# Editing a nanobody against an N-acetyltransferase domain

The target is an N-acetyltransferase domain-containing protein, or one domain of it. The site is a helix face with a neighbouring strand near the N-terminus.

Target sequence: MSFQIREATIDDIDALCSLTKELKGSSISYEDMNNRLQFVQMSPFDFLYVYEEEETIFGLLGFRIRENLEDVTRYGEISIISVDSTIRRKGIGQVLMDYAEQLAKTHNCIGTWLVSGTNRLEAHPFYKKLGYEVNGYRFVKYF

Starting nanobody: QVQLQESGGGLVQPGGSLRLSCAASGTIISRHLMGWYRQAPGKERELVASITKQDPTGYAESVEGRFTISRDNVKNTLYLQMNSLKPEDTAMYYCRDVNTNSWGQGTQVTVSS

All structures and outcomes here are computed, not measured, and real binding may differ. Numbering is sequential along each chain, not by an antibody scheme. Edits are always in the binder, and each trial is compared with the current lead, initially the starting nanobody.

## Trial 1

Problem: CDR2's I51 grazes target T106, and T52 contacts target L103, T106 and H107. CDR3's N99 hydrogen-bonds to target I5 and Y99. Is predicted binding stronger or weaker with I51L/T52L/N99L?

Solution: Much weaker, with no reliable pose. Leucine cannot make N99's side-chain hydrogen bonds, but any of the edits could be responsible.

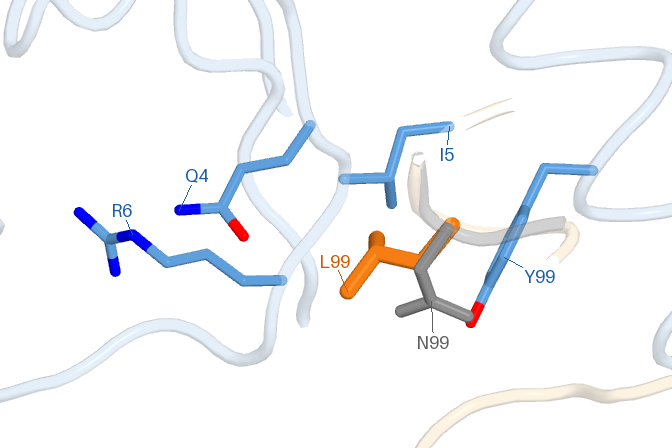
N99L overlaid on the earlier pose near target I5 and Y99, with the old side chain gray, the new orange and target residues blue. The close-ups each come from a single predicted structure, whose polar contacts are dashed; the text follows the consensus of the predictions, so the two can differ.

## Trial 2

Problem: In CDR2, P56 contacts target H107, and G58 skims target K105, T106 and N108. N99 bonds to target I5 and Y99. Should we expect P56V/G58Y/N99S to improve the binder?

Solution: Yes, improvement is expected, and this becomes the current lead. V56 keeps target H107, Y58 lies against K105 and T106, and S99 retains only the backbone pairing with I5. Binder R96 gains a salt bridge to target D98, while R31 loses one to target E7. Broader helix coverage may explain the gain.

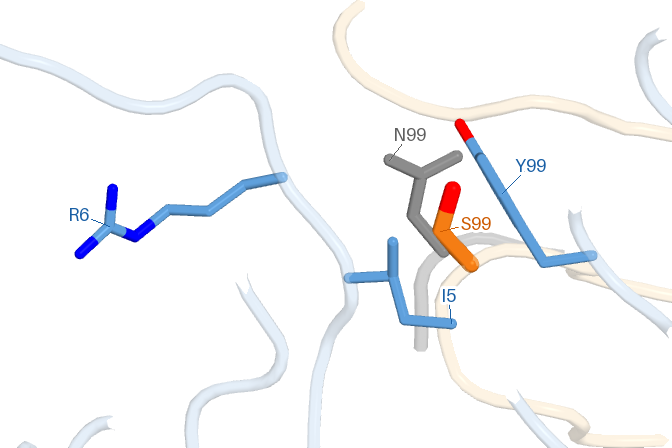
N99S beside target I5, R6 and Y99.

## Trial 3

Problem: CDR3's V98 rests against target Y99 and Q102. Does V98W hurt predicted binding?

Solution: Yes, it suffers. Tryptophan reaches the same residues, but binder Y37 loses its hydrogen bond to target Q102 and R96 its salt bridge. The bulky ring probably displaces its neighbours, outweighing contacts gained elsewhere.

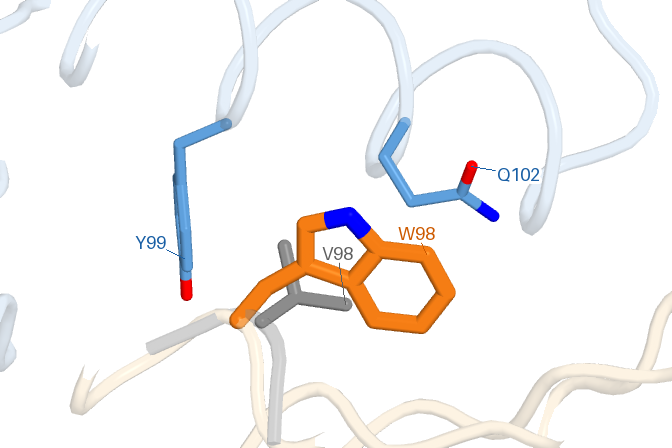
V98W beside target Y99 and Q102.

## Trial 4

Problem: CDR2's S50 hydrogen-bonds to target T106, V56 touches target H107, and CDR3's T100 meets target Q4. Characterise the predicted effect of S50I/V56P/T100R.

Solution: Strongly unfavourable, with no dependable placement. Isoleucine removes S50's hydroxyl and may crowd the helix, though the other edits could contribute.

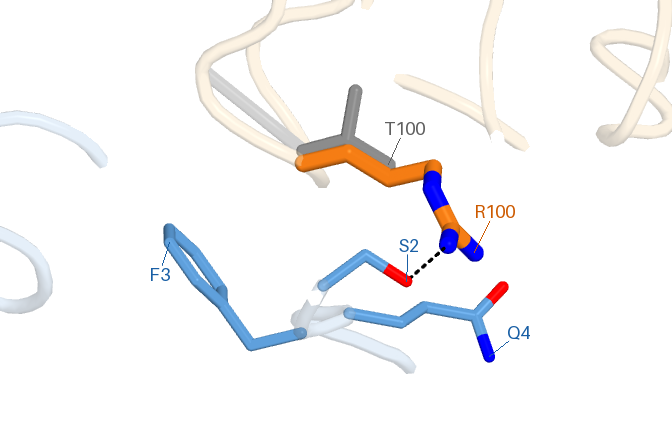
T100R near target S2, F3 and Q4.

## Trial 5

Problem: CDR1's L33 nestles among target Y99, Q102, L103 and T106. Y58 contacts target K105 and T106, and CDR3's N101 target F3. Is modelled binding stronger or weaker with L33K/Y58R/N101D?

Solution: Far weaker, and the pose becomes uncertain. Charges replace neutral side chains at three packing sites, and burying lysine at 33 may be especially costly.

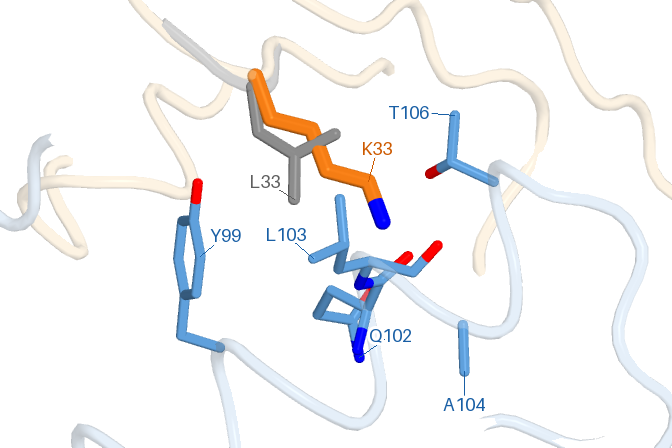
L33K overlaid on the earlier pose near target Y99, Q102, L103 and T106.

## Trial 6

Problem: CDR2's K53 forms a salt bridge with target E7, Y58 covers target K105 and T106, and S99 pairs with target I5. Should we expect improvement from K53R/Y58S/S99N?

Solution: No, expect a decline. R53 keeps the bridge, S58 hydrogen-bonds to target N108 and the K105 backbone, and N99 regains its side-chain bonds, while binder H32 loses its bond to target Q4. The added polar contacts apparently fail to repay the losses.

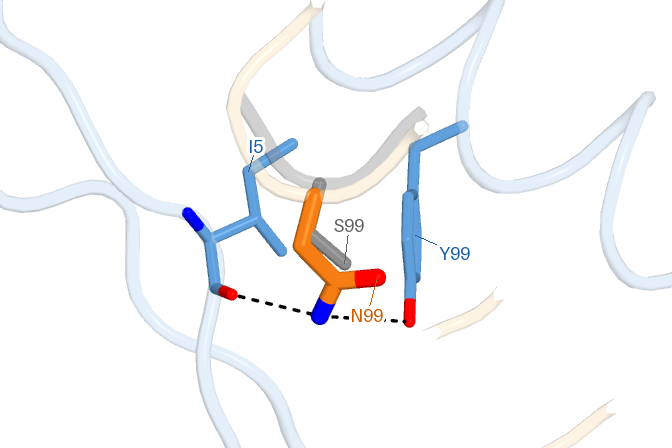
S99N beside target I5 and Y99.

## Trial 7

Problem: L33 sits against the target helix, CDR3's R96 pairs with target D98, and N101 touches target F3. Would L33F/R96K/N101H harm predicted binding?

Solution: Yes, severely, leaving no credible pose. Phenylalanine may be too large, or lysine too short to reach target D98.

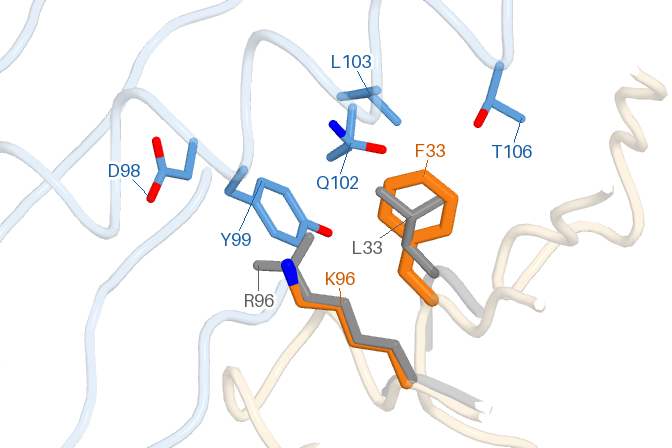
L33F/R96K near target D98, Y99, Q102, L103 and T106.

## Trial 8

Problem: Y58 lies against target K105 and T106. What is the predicted effect of Y58S alone?

Solution: Unfavourable. Serine again bonds to target K105 and N108, but binder T57 loses its backbone bond to N108. These bonds seem a poor trade for the ring's packing, which could also explain trial 6.

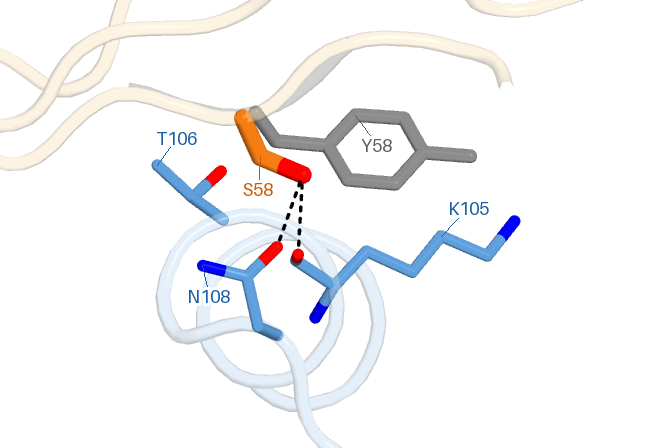
Y58S beside target K105, T106 and N108.

## Trial 9

Problem: T52 now contacts target T106 and H107. Is predicted binding stronger or weaker with T52I?

Solution: Stronger, making this the current lead. I52 meets target L103 and T106, and binder V56 now reaches T106 too. Exchanging a hydroxyl for hydrocarbon while keeping the branched shape probably suits the nonpolar L103.

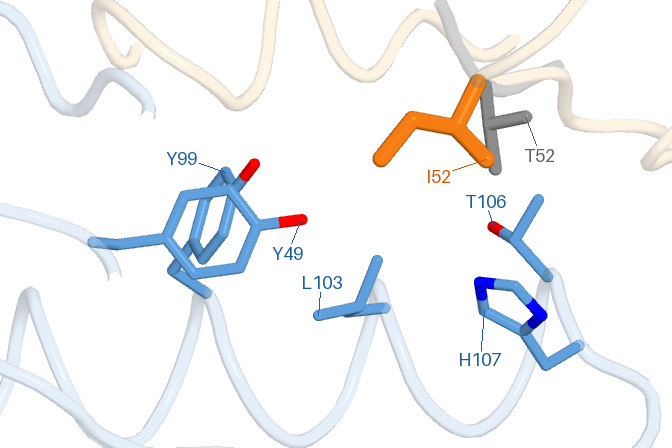
T52I among target Y49, Y99, L103, T106 and H107.

## Trial 10

Problem: In CDR1, R31 again pairs with target E7, and H32 hydrogen-bonds to target Q4. Y58 covers target K105 and T106. Should we expect R31S/H32N/Y58G to help?

Solution: No, expect no meaningful change, so the current lead stays. S31 has no lasting contact, N32 keeps the bond to target Q4, and G58 pairs backbones with target T106. That bond may offset the missing ring, and the salt bridge looks dispensable.

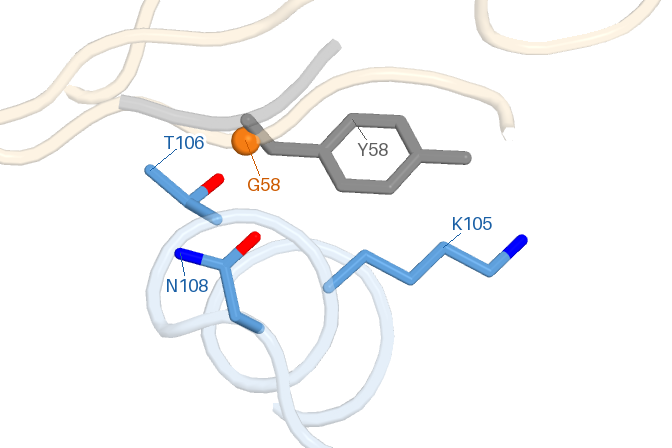
Y58G beside target K105, T106 and N108.

## Trial 11

Problem: S50 bonds to target T106, V56 touches target T106 and H107, and S99 pairs with target I5. Does S50R/V56H/S99G hurt modelled binding?

Solution: Yes, greatly, and no convincing pose emerges. Arginine may not fit serine's space, and glycine may loosen the CDR3 backbone.

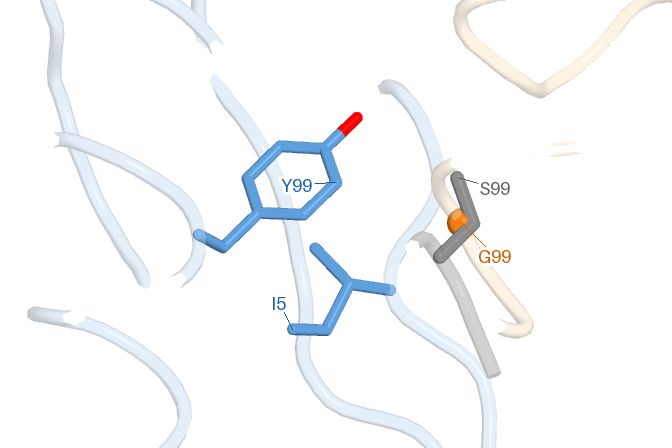
S99G near target I5 and Y99.

## Trial 12

Problem: R31 pairs with target E7, L33 contacts the target helix, and I52 meets target L103 and T106. Characterise the predicted effect of R31V/L33Y/I52V.

Solution: Very unfavourable, with no trustworthy pose. Since R31 seemed replaceable, crowding by tyrosine or valine's shorter reach is the likelier cause.

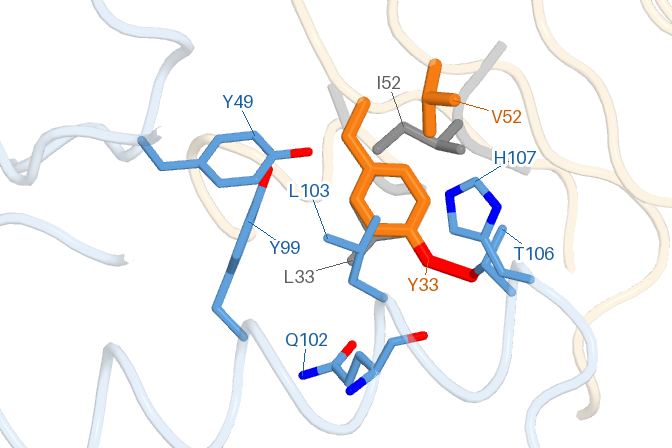
L33Y/I52V near target Y99, Q102, L103 and T106.

## Trial 13

Problem: R31 pairs with target E7, K53 only brushes target F47, and CDR2's T57 makes a backbone bond to target N108. Is predicted binding stronger or weaker with R31N/K53R/T57Y?

Solution: Stronger, and this becomes the current lead. N31 and R53 hold no persistent contacts, and Y57 keeps the backbone bond. The contacts do not explain the gain.

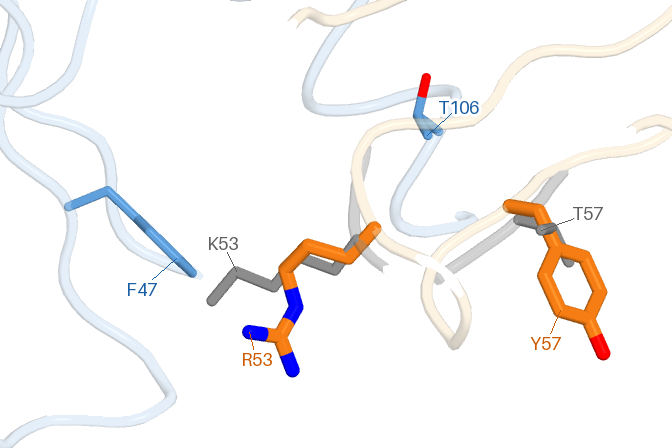
T57Y/K53R with target F47 and T106.

## Trial 14

Problem: L33 contacts the target helix, Y57 bonds to target N108, and Y58 covers target K105 and T106. Should we expect improvement from L33F/Y57E/Y58F?

Solution: No, expect a large decline. Both phenylalanines keep their partners, but E57 loses the bond, and binder S50 and V56 lose packing against target T106. A larger residue 33 may push CDR2 away.

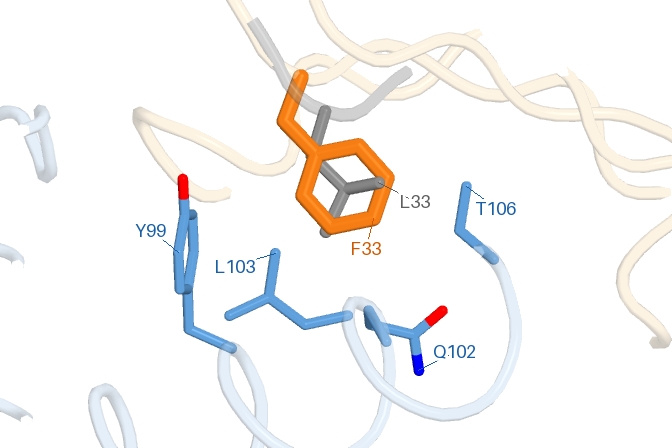
L33F beside target Y99, Q102, L103 and T106.

## Trial 15

Problem: S50 bonds to target T106, Y58 covers target K105 and T106, and S99 pairs with target I5. Is S50A/Y58W/S99D predicted to hurt binding?

Solution: Yes, badly, with no settled pose. Alanine is small but lacks the hydroxyl, hinting that S50's bond matters, although tryptophan's bulk or aspartate's charge could also be responsible.

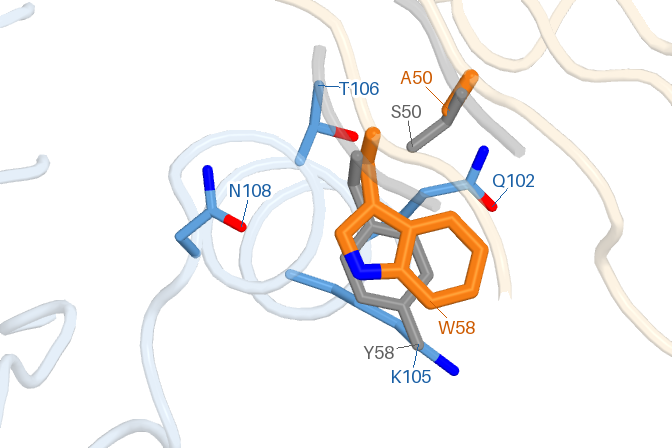
Y58W/S50A near target Q102, K105, T106 and N108.

## Trial 16

Problem: L33 and Y58 contact the target helix, and R96 pairs with target D98. What is the predicted effect of L33F/Y58F/R96H?

Solution: Strongly unfavourable. F33 keeps its partners, but H96 loses the salt bridge and F58 loses target K105. Binder S50's packing and Y57's bond also go, as in trial 14, suggesting that the shared phenylalanines unseat CDR2.

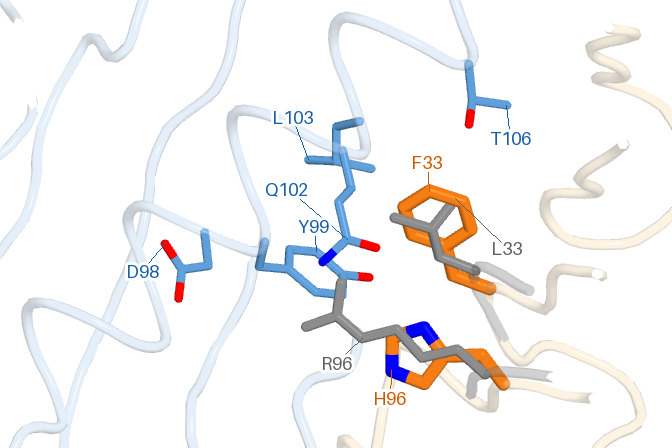
L33F/R96H near target D98, Y99, Q102, L103 and T106.

## Trial 17

Problem: H32 now skims target Q4, I52 meets target L103 and T106, and Y58 covers target K105 and T106. Is modelled binding stronger or weaker with H32N/I52T/Y58S?

Solution: Weaker. N32 bonds to target Q4 and S58 makes its earlier hydrogen bonds, but T52 loses target L103 and binder Y57 its backbone bond. Trials 8 and 9 suggest that both CDR2 edits contribute.

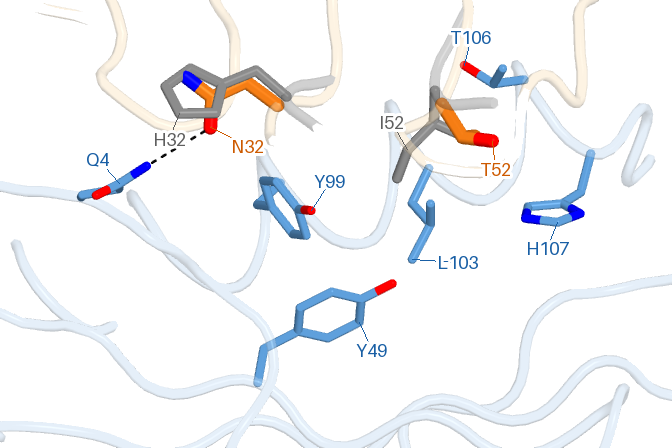
I52T/H32N with target Q4, L103, T106 and H107.

## What this target wants from a binder

The best design comes from trial 13 and carries R31N/T52I/K53R/P56V/T57Y/G58Y/N99S. It is predicted to bind far better than the start, with a confidently modelled interface.

Final nanobody: QVQLQESGGGLVQPGGSLRLSCAASGTIISNHLMGWYRQAPGKERELVASIIRQDVYYYAESVEGRFTISRDNVKNTLYLQMNSLKPEDTAMYYCRDVSTNSWGQGTQVTVSS

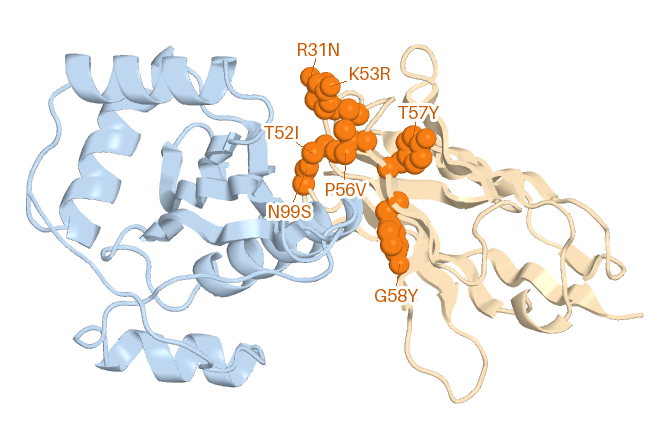
The final complex, with the target pale blue, the binder pale orange and changed side chains as orange spheres.

The predictions favour close, mostly nonpolar packing along the target helix: binder L33 and V98 against target Y99 and Q102, I52 against L103, V56 against H107, and Y58 against K105 and T106. At 52, isoleucine beats threonine. At 58, tyrosine beats serine, though glycine is tolerated alongside other edits.

The favoured polar anchors are binder S50's hydroxyl to target T106, Y37's hydrogen bond to Q102, R96's salt bridge to D98, and backbone bonds from 57 to N108 and from 99 to I5. Salt bridges to target E7 appear optional.

The predictions argue against tryptophan at binder 98 and against trading packing for extra hydrogen bonds. Every variant with a ring or charge at 33, or without S50 or R96, fares much worse, although those edits are never tested alone.